# Mutating an antibody Fv against uracil-DNA glycosylase

The binder covers a short strand and its neighbouring loops on a uracil-DNA glycosylase sequence from Pseudomonadota. This surface offers a proline beside a tryptophan, several positively charged arginines, and small residues that leave the backbone within reach. All structures and binding effects here are computed predictions, and none is an experimental measurement.

Target sequence: MRLIAELRRCPTCQRWAGSRRIGDDGHQVELDPAQPRGNCTEGPWHGSSRGPRNACGQWLKWECIAPPVTDDCSAPPKA

Starting design: VH: QVQLVQSGAEVKKPGASVKVSCKAFGYTDDDYFIHWVRQAPGQGLEWVGWISVYDGFTNYAQKFQGRVTMTRDTSISTAYMELSRLRSDDTAVYYCARFDDELQAIIIWGQGTMVTVSS VL: DIQMTQSPSSVSASVGDRVTIACRASESINDALNWYQQRPGKAPQLLIYAASRLQSGVPSRFSGSGSGTDFTLTINSLQPEDFATYYCQQNYNTPFTFGGGTKLEIK

The predicted pose of the binder on its target:
């Protein structure tokens, strides 16, 4: 499942603690279809489980979406 | 057709509790939040709190903390609000309402439940 | 808590008039501001979300503007069905507080 950066949904938000990775072009967020929900860590919905259809009035772009703020996000884990 | 249908009016004495139900029709999932809003006669709207239908997590306005409990039963698509230790200034119409995550706004309101607290 | 102050508390107007209602937040809420209409004896209905976006089915004579702390609802060419009470609500942070309401009355 892929979400574009301008789609203000919980999986594109900095404060979402679910399983995700940045897509190859840096403008999409890819979710694990087996675990599409994650905890909201801050704001009006904090503590609740949020999914790809949930949104927030305090949405903050995830730092890994292009242009990335950090290098931690660009390497998919490969063994 | 999506709608919310609430339980009927209640008359209570001070110190009692009331539990209002809110049954959802036309919904096919549990990925939404129910908000509770009350309105005293001739007064404005007051936010009470929300409950996540998905996981049952809640957030209450501080004014109601310790007196309100929100629950839901996903098997019958019903949310509940219970208010305890009632006093006369709790007399109000209590609305349940569905919050739309895309709009970040309440889009569907129940018909309201009048709760009257009198000695 | 974020306090929402509406003004005026009431307004008298005639059919065809333009009416403007103000809503002020006690701190910045970006565009997290909704407007509701409540007719007597009825539940509220959504008019405007995200400060300026018109809800589906709402007549275009309604409009919203503002961001940060100062917001307005404007009704152009007032119609008989618009005589109601109007509420703003912020959804920036809990509690999701409402303004005190503005009652729009026929003159």
């Amino acid at each position: 499942m892929r979400l574009i950066a301008e789609l203000r949904r919980c999986p594109t938000c900095q404060r979402w603690a679910g399983s995700r990775r940045i897509g190859d072009d840096g403008h999409q967020v890819e979710l694990d279809p087996a675990q599409p929900r994650g905890n909201c860590t801050e704001g009006p919905w904090h503590g609740s489980s949020r999914g790809p259809r949930n949104a927030c009035g305090q949405w903050l772009k995830w730092e890994c979406i292009a242009p990335p703020v950090t290098d931690d996000c660009s390497a998919p884990p490969k063994a | 057709q999506v709608q919310l249908v609430q339980s009927g009016a209640e008359v209570k004495k001070p110190g009692a509790s009331v539990k209002v139900s809110c049954k959802a029709f036309g919904y096919t999932d549990d990925d939404y939040f129910i908000h509770w809003v009350r309105q005293a006669p001739g007064q404005g709207l007051e936010w009470v709190g929300w409950i996540s239908v998905y996981d049952g997590f809640t957030n209450y306005a501080q004014k109601f903390q310790g007196r309100v409990t929100m629950t839901r039963d996903t098997s019958i698509s019903t949310a509940y609000m219970e208010l305890s230790r009632l006093r006369s200034d709790d007399t109000a119409v209590y609305y349940c309402a569905r919050f739309d995550d895309e709009l970040q706004a309440i889009i569907i309101w129940g018909q309201g439940t009048m709760v009257t607290v009198s000695s | 808590d974020i306090q929402m102050t509406q003004s005026p508390s009431s307004v008298s107007a005639s059919v065809g008039d333009r009416v403007t209602i103000a809503c002020r937040a006690s701190e910045s809420i970006n565009d997290a501001l909704n407007w509701y209409q409540q007719r007597p004896g009825k539940a509220p209905q959504l008019l405007i979300y995200a400060a300026s976006r018109l809800q589906s089915g709402v007549p275009s004579r309604f409009s919203g503007s503002g961001s940060g702390t100062d917001f307005t609802l404007t009704i152009n060419s007032l119609q008989p069905e618009d005589f109601a009470t109007y509420y703003c609500q912020q959804n920036y942070n809990t509690p999701f507080t409402f303004g005190g309401g503005t009652k729009l009355e026929i003159k």

Binder residues are marked VH or VL and numbered sequentially along each chain, not by an antibody scheme. Each mutant is made from, and compared with, the baseline, meaning the best design so far.

Mutant 1. If VH D101→Y + VL Y92→D were the only differences from the baseline, would binding remain the same? Result: No, it is predicted to decrease sharply. In the baseline, VH D101 in CDR-H3 forms a salt bridge with target R50 and a hydrogen bond with target N54. VL Y92 in CDR-L3 rests against target Q58 and hydrogen-bonds to it through its own backbone. The mutant cannot be placed reliably, so lost charge pairing and lost ring packing are only inferred causes.

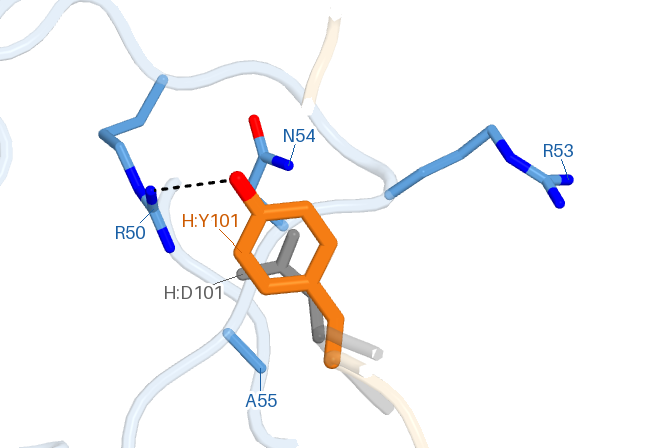
VH D101→Y is shown near target R50, R53, N54 and A55, with the old side chain gray, the new one orange and target residues blue. Each close-up shows one of several predicted models, with close polar atoms joined by dashes; the text counts only contacts that most of the models share.

Mutant 2. Would you expect VH D29→S + VH F57→N + VL N93→F to loosen the binder's hold? Result: Yes, the modelled hold loosens greatly. VH F57 in CDR-H2 lies against target G47 and S48, a stretch of strand that a small, polar asparagine may cover poorly. VH D29 has no stable contact here, and VL N93 only grazes target G43, P44 and Q58. No dependable structure emerges to separate the three effects.

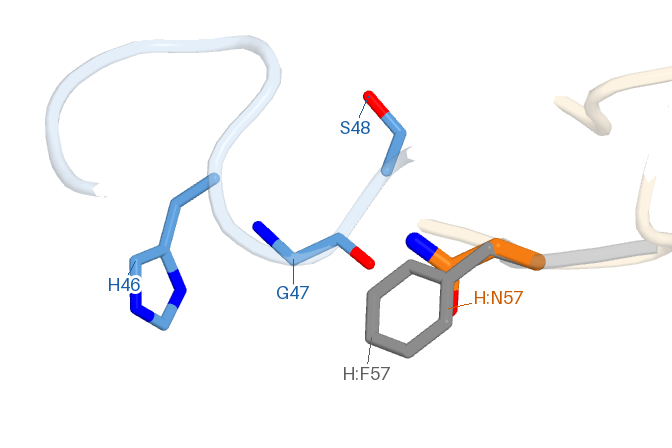
VH F57→N is shown beside target H46, G47 and S48.

Mutant 3. Does VH W50→I + VH Y54→E represent an improvement in binding? Result: No, it is a predicted regression. Both mutations remove rings from CDR-H2. VH W50 presses against target W45 and hydrogen-bonds to the backbone of target P44, a bond isoleucine's side chain cannot make. VH Y54 lies against target R37 and S49. Glutamate might seem to suit that arginine, but any benefit appears outweighed, and the new arrangement is uncertain.

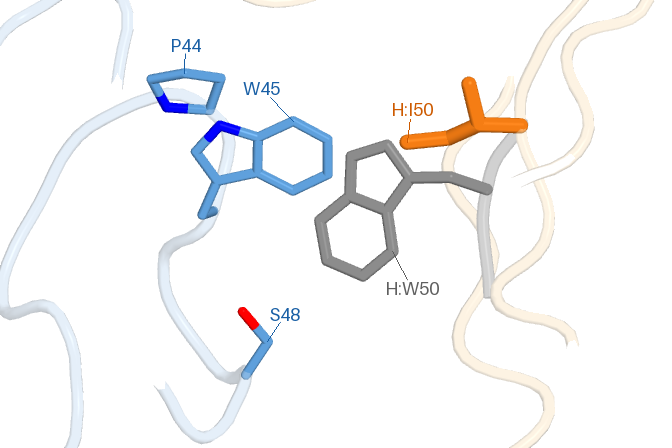
VH W50→I is shown with target P44, W45 and S48.

Mutant 4. Relative to the baseline, would VH D31→P + VH D55→S be expected to raise or lower binding? Result: Lower it, by a wide predicted margin. VH D31 in CDR-H1 forms salt bridges with target R37 and R53 and a hydrogen bond with target N54. VH D55 in CDR-H2 hydrogen-bonds to the backbone of target S49. Proline removes a charge and may bend the loop, while serine may fall short of the strand, though the new contacts are unresolved.

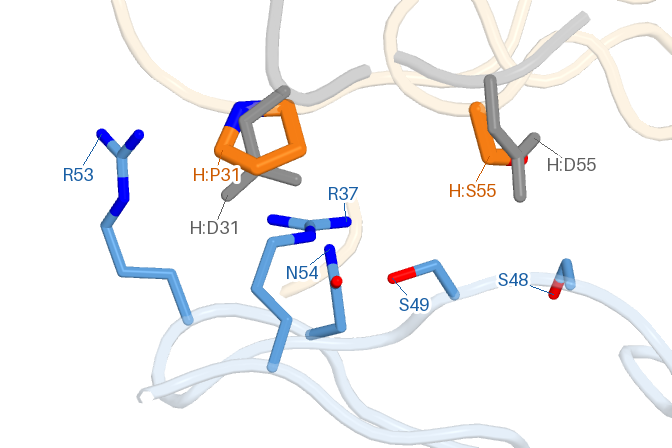
VH D31→P + VH D55→S is overlaid on the baseline pose, with target R37, S48, S49, R53 and N54.

Mutant 5. Can you tell whether VH F57→N + VH Q104→F + VL N93→Y improves or worsens binding? Result: It worsens predicted binding severely. VH Q104 in CDR-H3 sits against target C56 and hydrogen-bonds to the backbone of target A55 and G57. Phenylalanine has no polar group for that job. The mutant also gives up the VH F57 ring and adds bulk near target P44; without a trustworthy pose, any of these could be responsible.

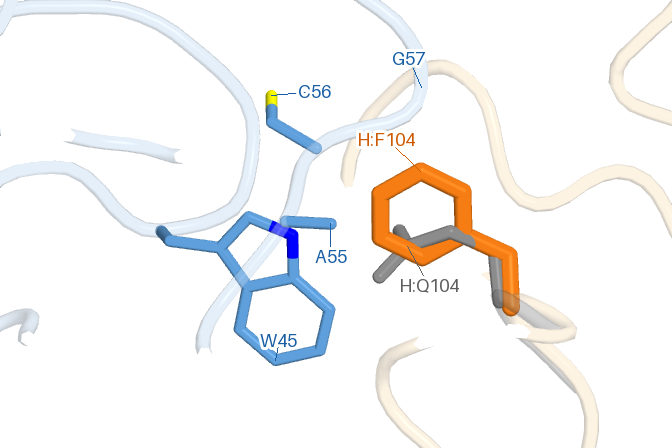
VH Q104→F is overlaid on the baseline pose, with target W45, A55, C56 and G57.

Mutant 6. What happens to binding with VH D29→E + VH D31→S + VH D55→H? Result: It is expected to go down. VH position 29 stays acidic, but serine cannot replace the salt bridges from VH D31 to target R37 and R53. Histidine may also fit the backbone of target S49 less well than VH D55. These are inferences, since the mutant has no well-defined placement.

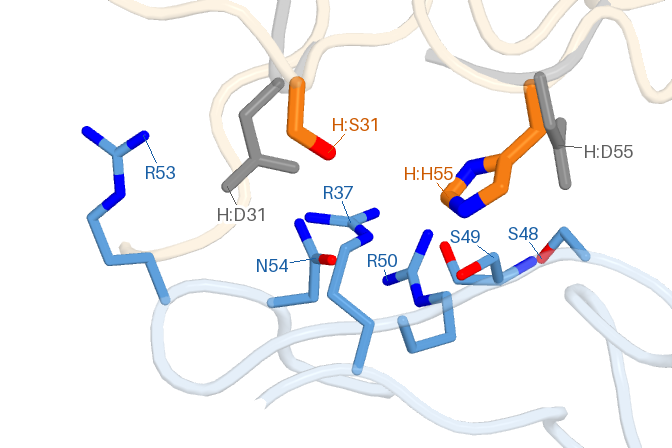
VH D31→S + VH D55→H is overlaid on the baseline pose, near target R37, S49, R53 and N54.

Mutant 7. If VH F57→K + VL I29→V were the only differences from the baseline, would binding remain the same? Result: No, it is predicted to increase. Where phenylalanine meets target G47 and S48, VH K57 lies against S48 alone. Lysine's long carbon chain may supply enough packing while its charged tip stays in water. VL position 29 in CDR-L1 makes no stable contact before or after, so the contacts do not explain the gain. Both mutations enter the baseline.

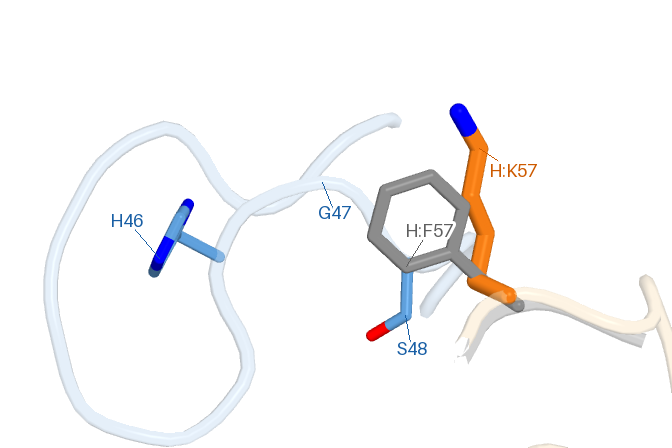
VH F57→K is shown beside target H46, G47 and S48.

Mutant 8. Would you expect VH F99→M + VL N93→F to loosen the binder's hold? Result: Yes, the computed hold is much looser. VH M99 in CDR-H3 still meets target W45, and VL F93 now packs against target G43 and P44. Elsewhere, VH Q104 gains a hydrogen bond to target W45, while VH D31 loses its bond to target N54. Flexible methionine may support the tryptophan less well than a flat ring, or the added VL bulk may shift the fit. New contacts alone do not make a better design.

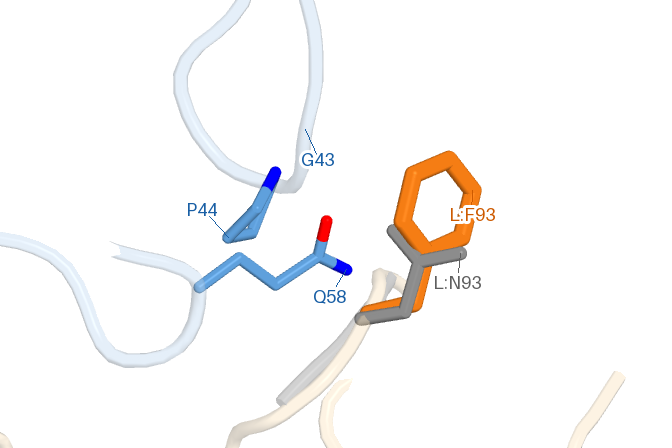
VL N93→F is shown with target G43, P44 and Q58.

Mutant 9. Does VH D31→L + VH H35→T + VH K57→Q represent an improvement in binding? Result: No, the prediction is a large regression. In this baseline, VH D31 pairs with target R37 and hydrogen-bonds to target N54, VH H35 flanks target W45, and VH K57 meets target S48. Leucine offers no polar partner, and threonine may leave a gap beside the tryptophan. How the mutant sits remains unclear.

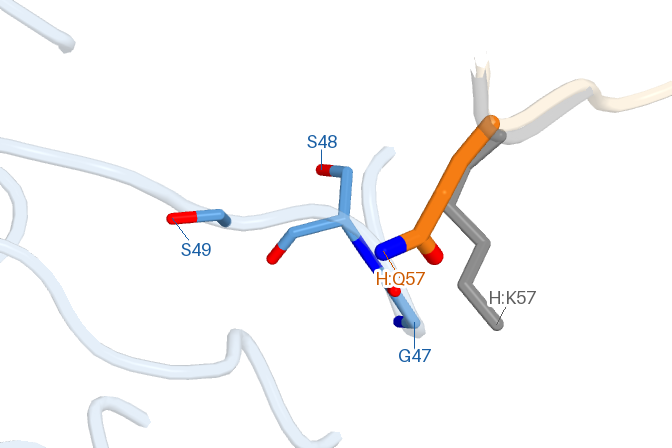
VH K57→Q is overlaid on the baseline pose, with target G47, S48 and S49.

Mutant 10. Relative to the baseline, would VH D55→S + VH D101→L raise or lower binding? Result: Lower it steeply, according to the prediction. VH D101 pairs with target R50, rests on target N54 and hydrogen-bonds to the backbone of target A55. Leucine puts a greasy side chain in this polar site, while serine may weaken the bond from VH position 55 to target S49. No reliable pose confirms either explanation.

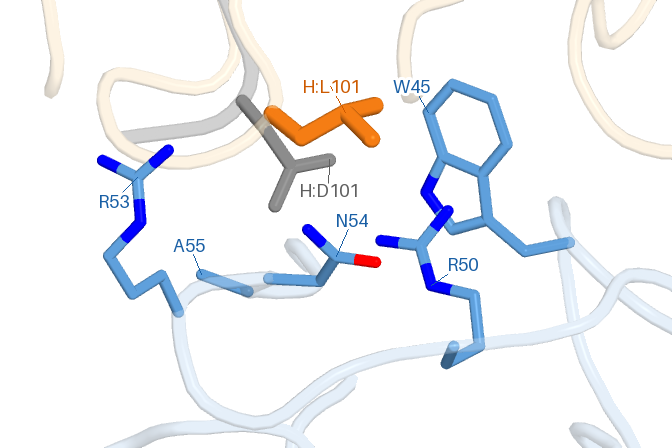
VH D101→L is shown among target W45, R50, R53, N54 and A55.

Mutant 11. Can you tell whether VH D55→T + VL F96→Y improves or worsens binding? Result: It greatly worsens modelled binding. VL F96 in CDR-L3 fits against target P44 and W45, where there may be no room or partner for tyrosine's hydroxyl. Threonine removes the charge facing the backbone of target S49. Both mutations look modest, yet the mutant finds no convincing position on the target.

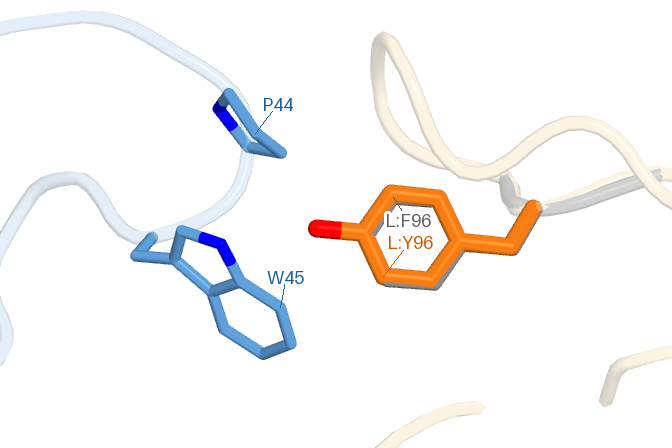
VL F96→Y is overlaid on the baseline pose, with target P44 and W45.

Mutant 12. What happens to binding with VL D31→N + VL A32→I + VL N93→D? Result: It is predicted to go up substantially. In CDR-L1, VL A32 only brushes target G57, whereas the larger isoleucine packs against it, plausibly filling space beside the glycine. VL position 31 still has no stable contact, and VL D93 skims target G43, P44 and Q58 as asparagine does. VH D101 loses its bond to the backbone of target A55. Isoleucine offers the most visible explanation, but its effect is not isolated. All three mutations enter the baseline.

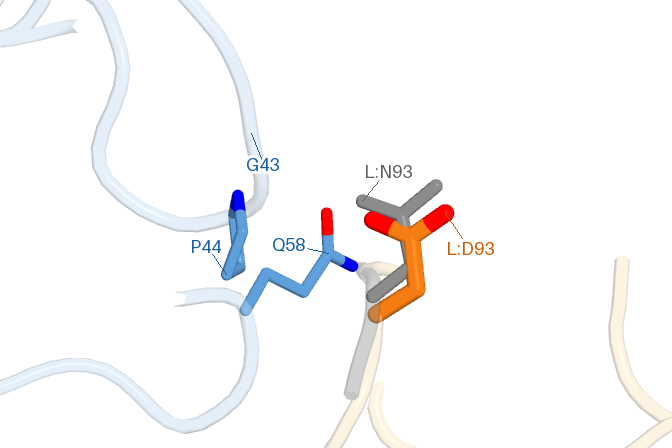
VL N93→D is shown with target G43, P44 and Q58.

Mutant 13. If VH Q104→S + VL T94→F + VL F96→M were the only differences from the baseline, would binding remain the same? Result: No, a large decrease is predicted. Serine is probably too short to keep the bonds from VH Q104 to the backbone of target A55 and G57. VL T94 and VL F96 both touch target P44, so enlarging one and making the other flexible may spoil that fit. The resulting contacts cannot be assigned with confidence.

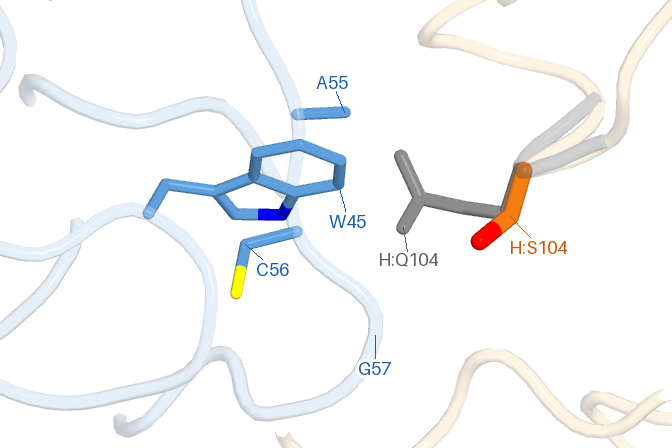
VH Q104→S is overlaid on the baseline pose, with target W45, A55, C56 and G57.

Mutant 14. Would you expect VH D55→R + VL D93→G to loosen the binder's hold? Result: Yes, the modelled hold loosens. VH D55 lies against target S49 and hydrogen-bonds to its backbone, whereas arginine keeps no lasting contact. A long, positive side chain probably suits this arginine-rich surface poorly. VL G93 still grazes target P44 and Q58 but no longer target G43, and may also make its loop more mobile.

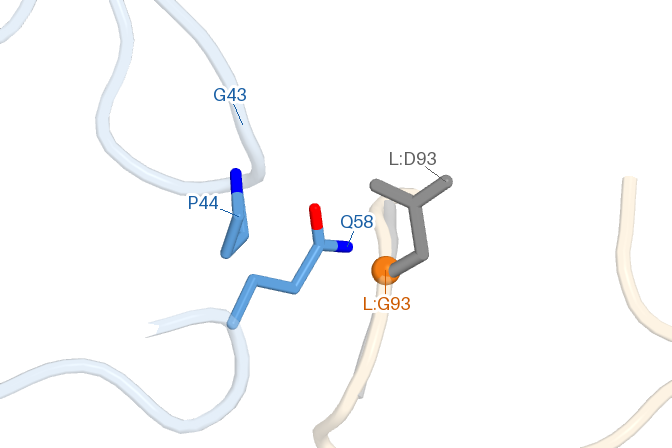
VL D93→G is shown with target G43, P44 and Q58.

Mutant 15. Does VH D31→H + VH Y54→H + VH D55→A represent an improvement in binding? Result: No, it is a major predicted regression. The mutations replace the acid paired with target R37 and R53, shrink the ring against target R37 and S49, and remove the side chain bonded to the backbone of target S49. These neighbouring losses plausibly add up, although the mutant's placement is too uncertain to show it.

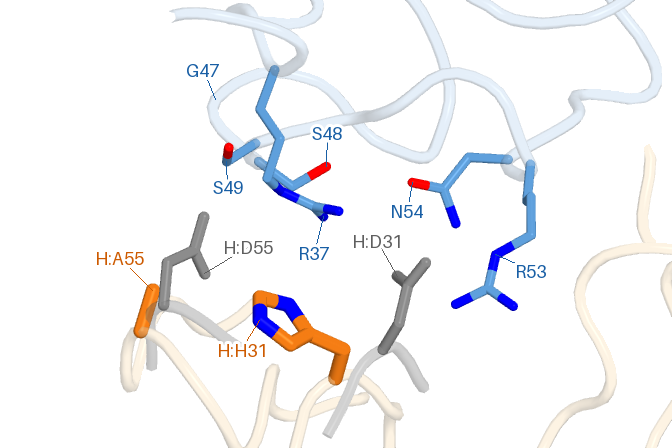
VH D31→H + VH D55→A is shown near target R37, S49, R53 and N54.

The best design overall is mutant 12, which carries VH F57→K + VL I29→V + VL D31→N + VL A32→I + VL N93→D. It is predicted to bind far better than the start, and its interface is modelled with moderate confidence. In that model, VH K57 reaches both target G47 and S48, and VH D29 forms a salt bridge with target R53. The starting salt bridge between VH E102 and target R9 is absent.

Final design: VH: QVQLVQSGAEVKKPGASVKVSCKAFGYTDDDYFIHWVRQAPGQGLEWVGWISVYDGKTNYAQKFQGRVTMTRDTSISTAYMELSRLRSDDTAVYYCARFDDELQAIIIWGQGTMVTVSS VL: DIQMTQSPSSVSASVGDRVTIACRASESVNNILNWYQQRPGKAPQLLIYAASRLQSGVPSRFSGSGSGTDFTLTINSLQPEDFATYYCQQNYDTPFTFGGGTKLEIK

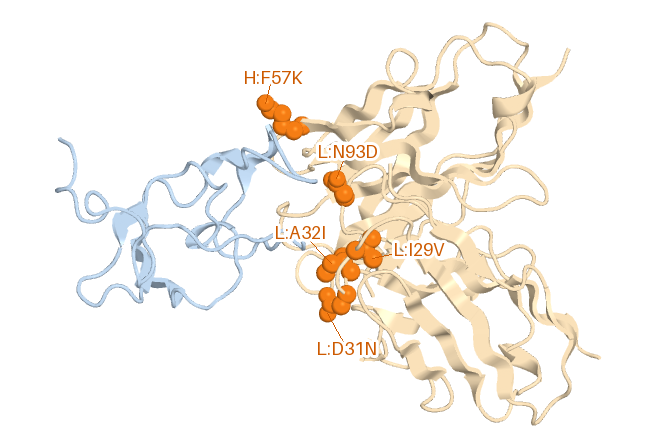
The whole final complex is shown with the target pale blue, the binder pale orange and side chains that differ from the start as orange spheres.

What does this target want from a binder? Every mutant combines mutations, so advice on any single position is an inference. The predictions favor aspartates at VH 31 and VH 101, facing target R37, R53 and R50, and at VH 55, facing the backbone of target S49. They also favor keeping VH Y54 against target R37, and the long, polar VH Q104 within reach of the backbone of target A55 and G57. Around target P44 and W45, the favored design keeps a cluster of rings: VH F33 (never varied), VH H35, VH W50, VH F99 and VL F96.

The predicted gains come with lysine at VH 57, a larger hydrophobic side chain at VL 32 and a small acid at VL 93, together with two CDR-L1 mutations that make no stable contact. The predictions argue against removing the contacting acids, altering the rings around target W45, replacing VH Q104 with a short or nonpolar side chain, or placing bulky aromatics at VL 93 and VL 94.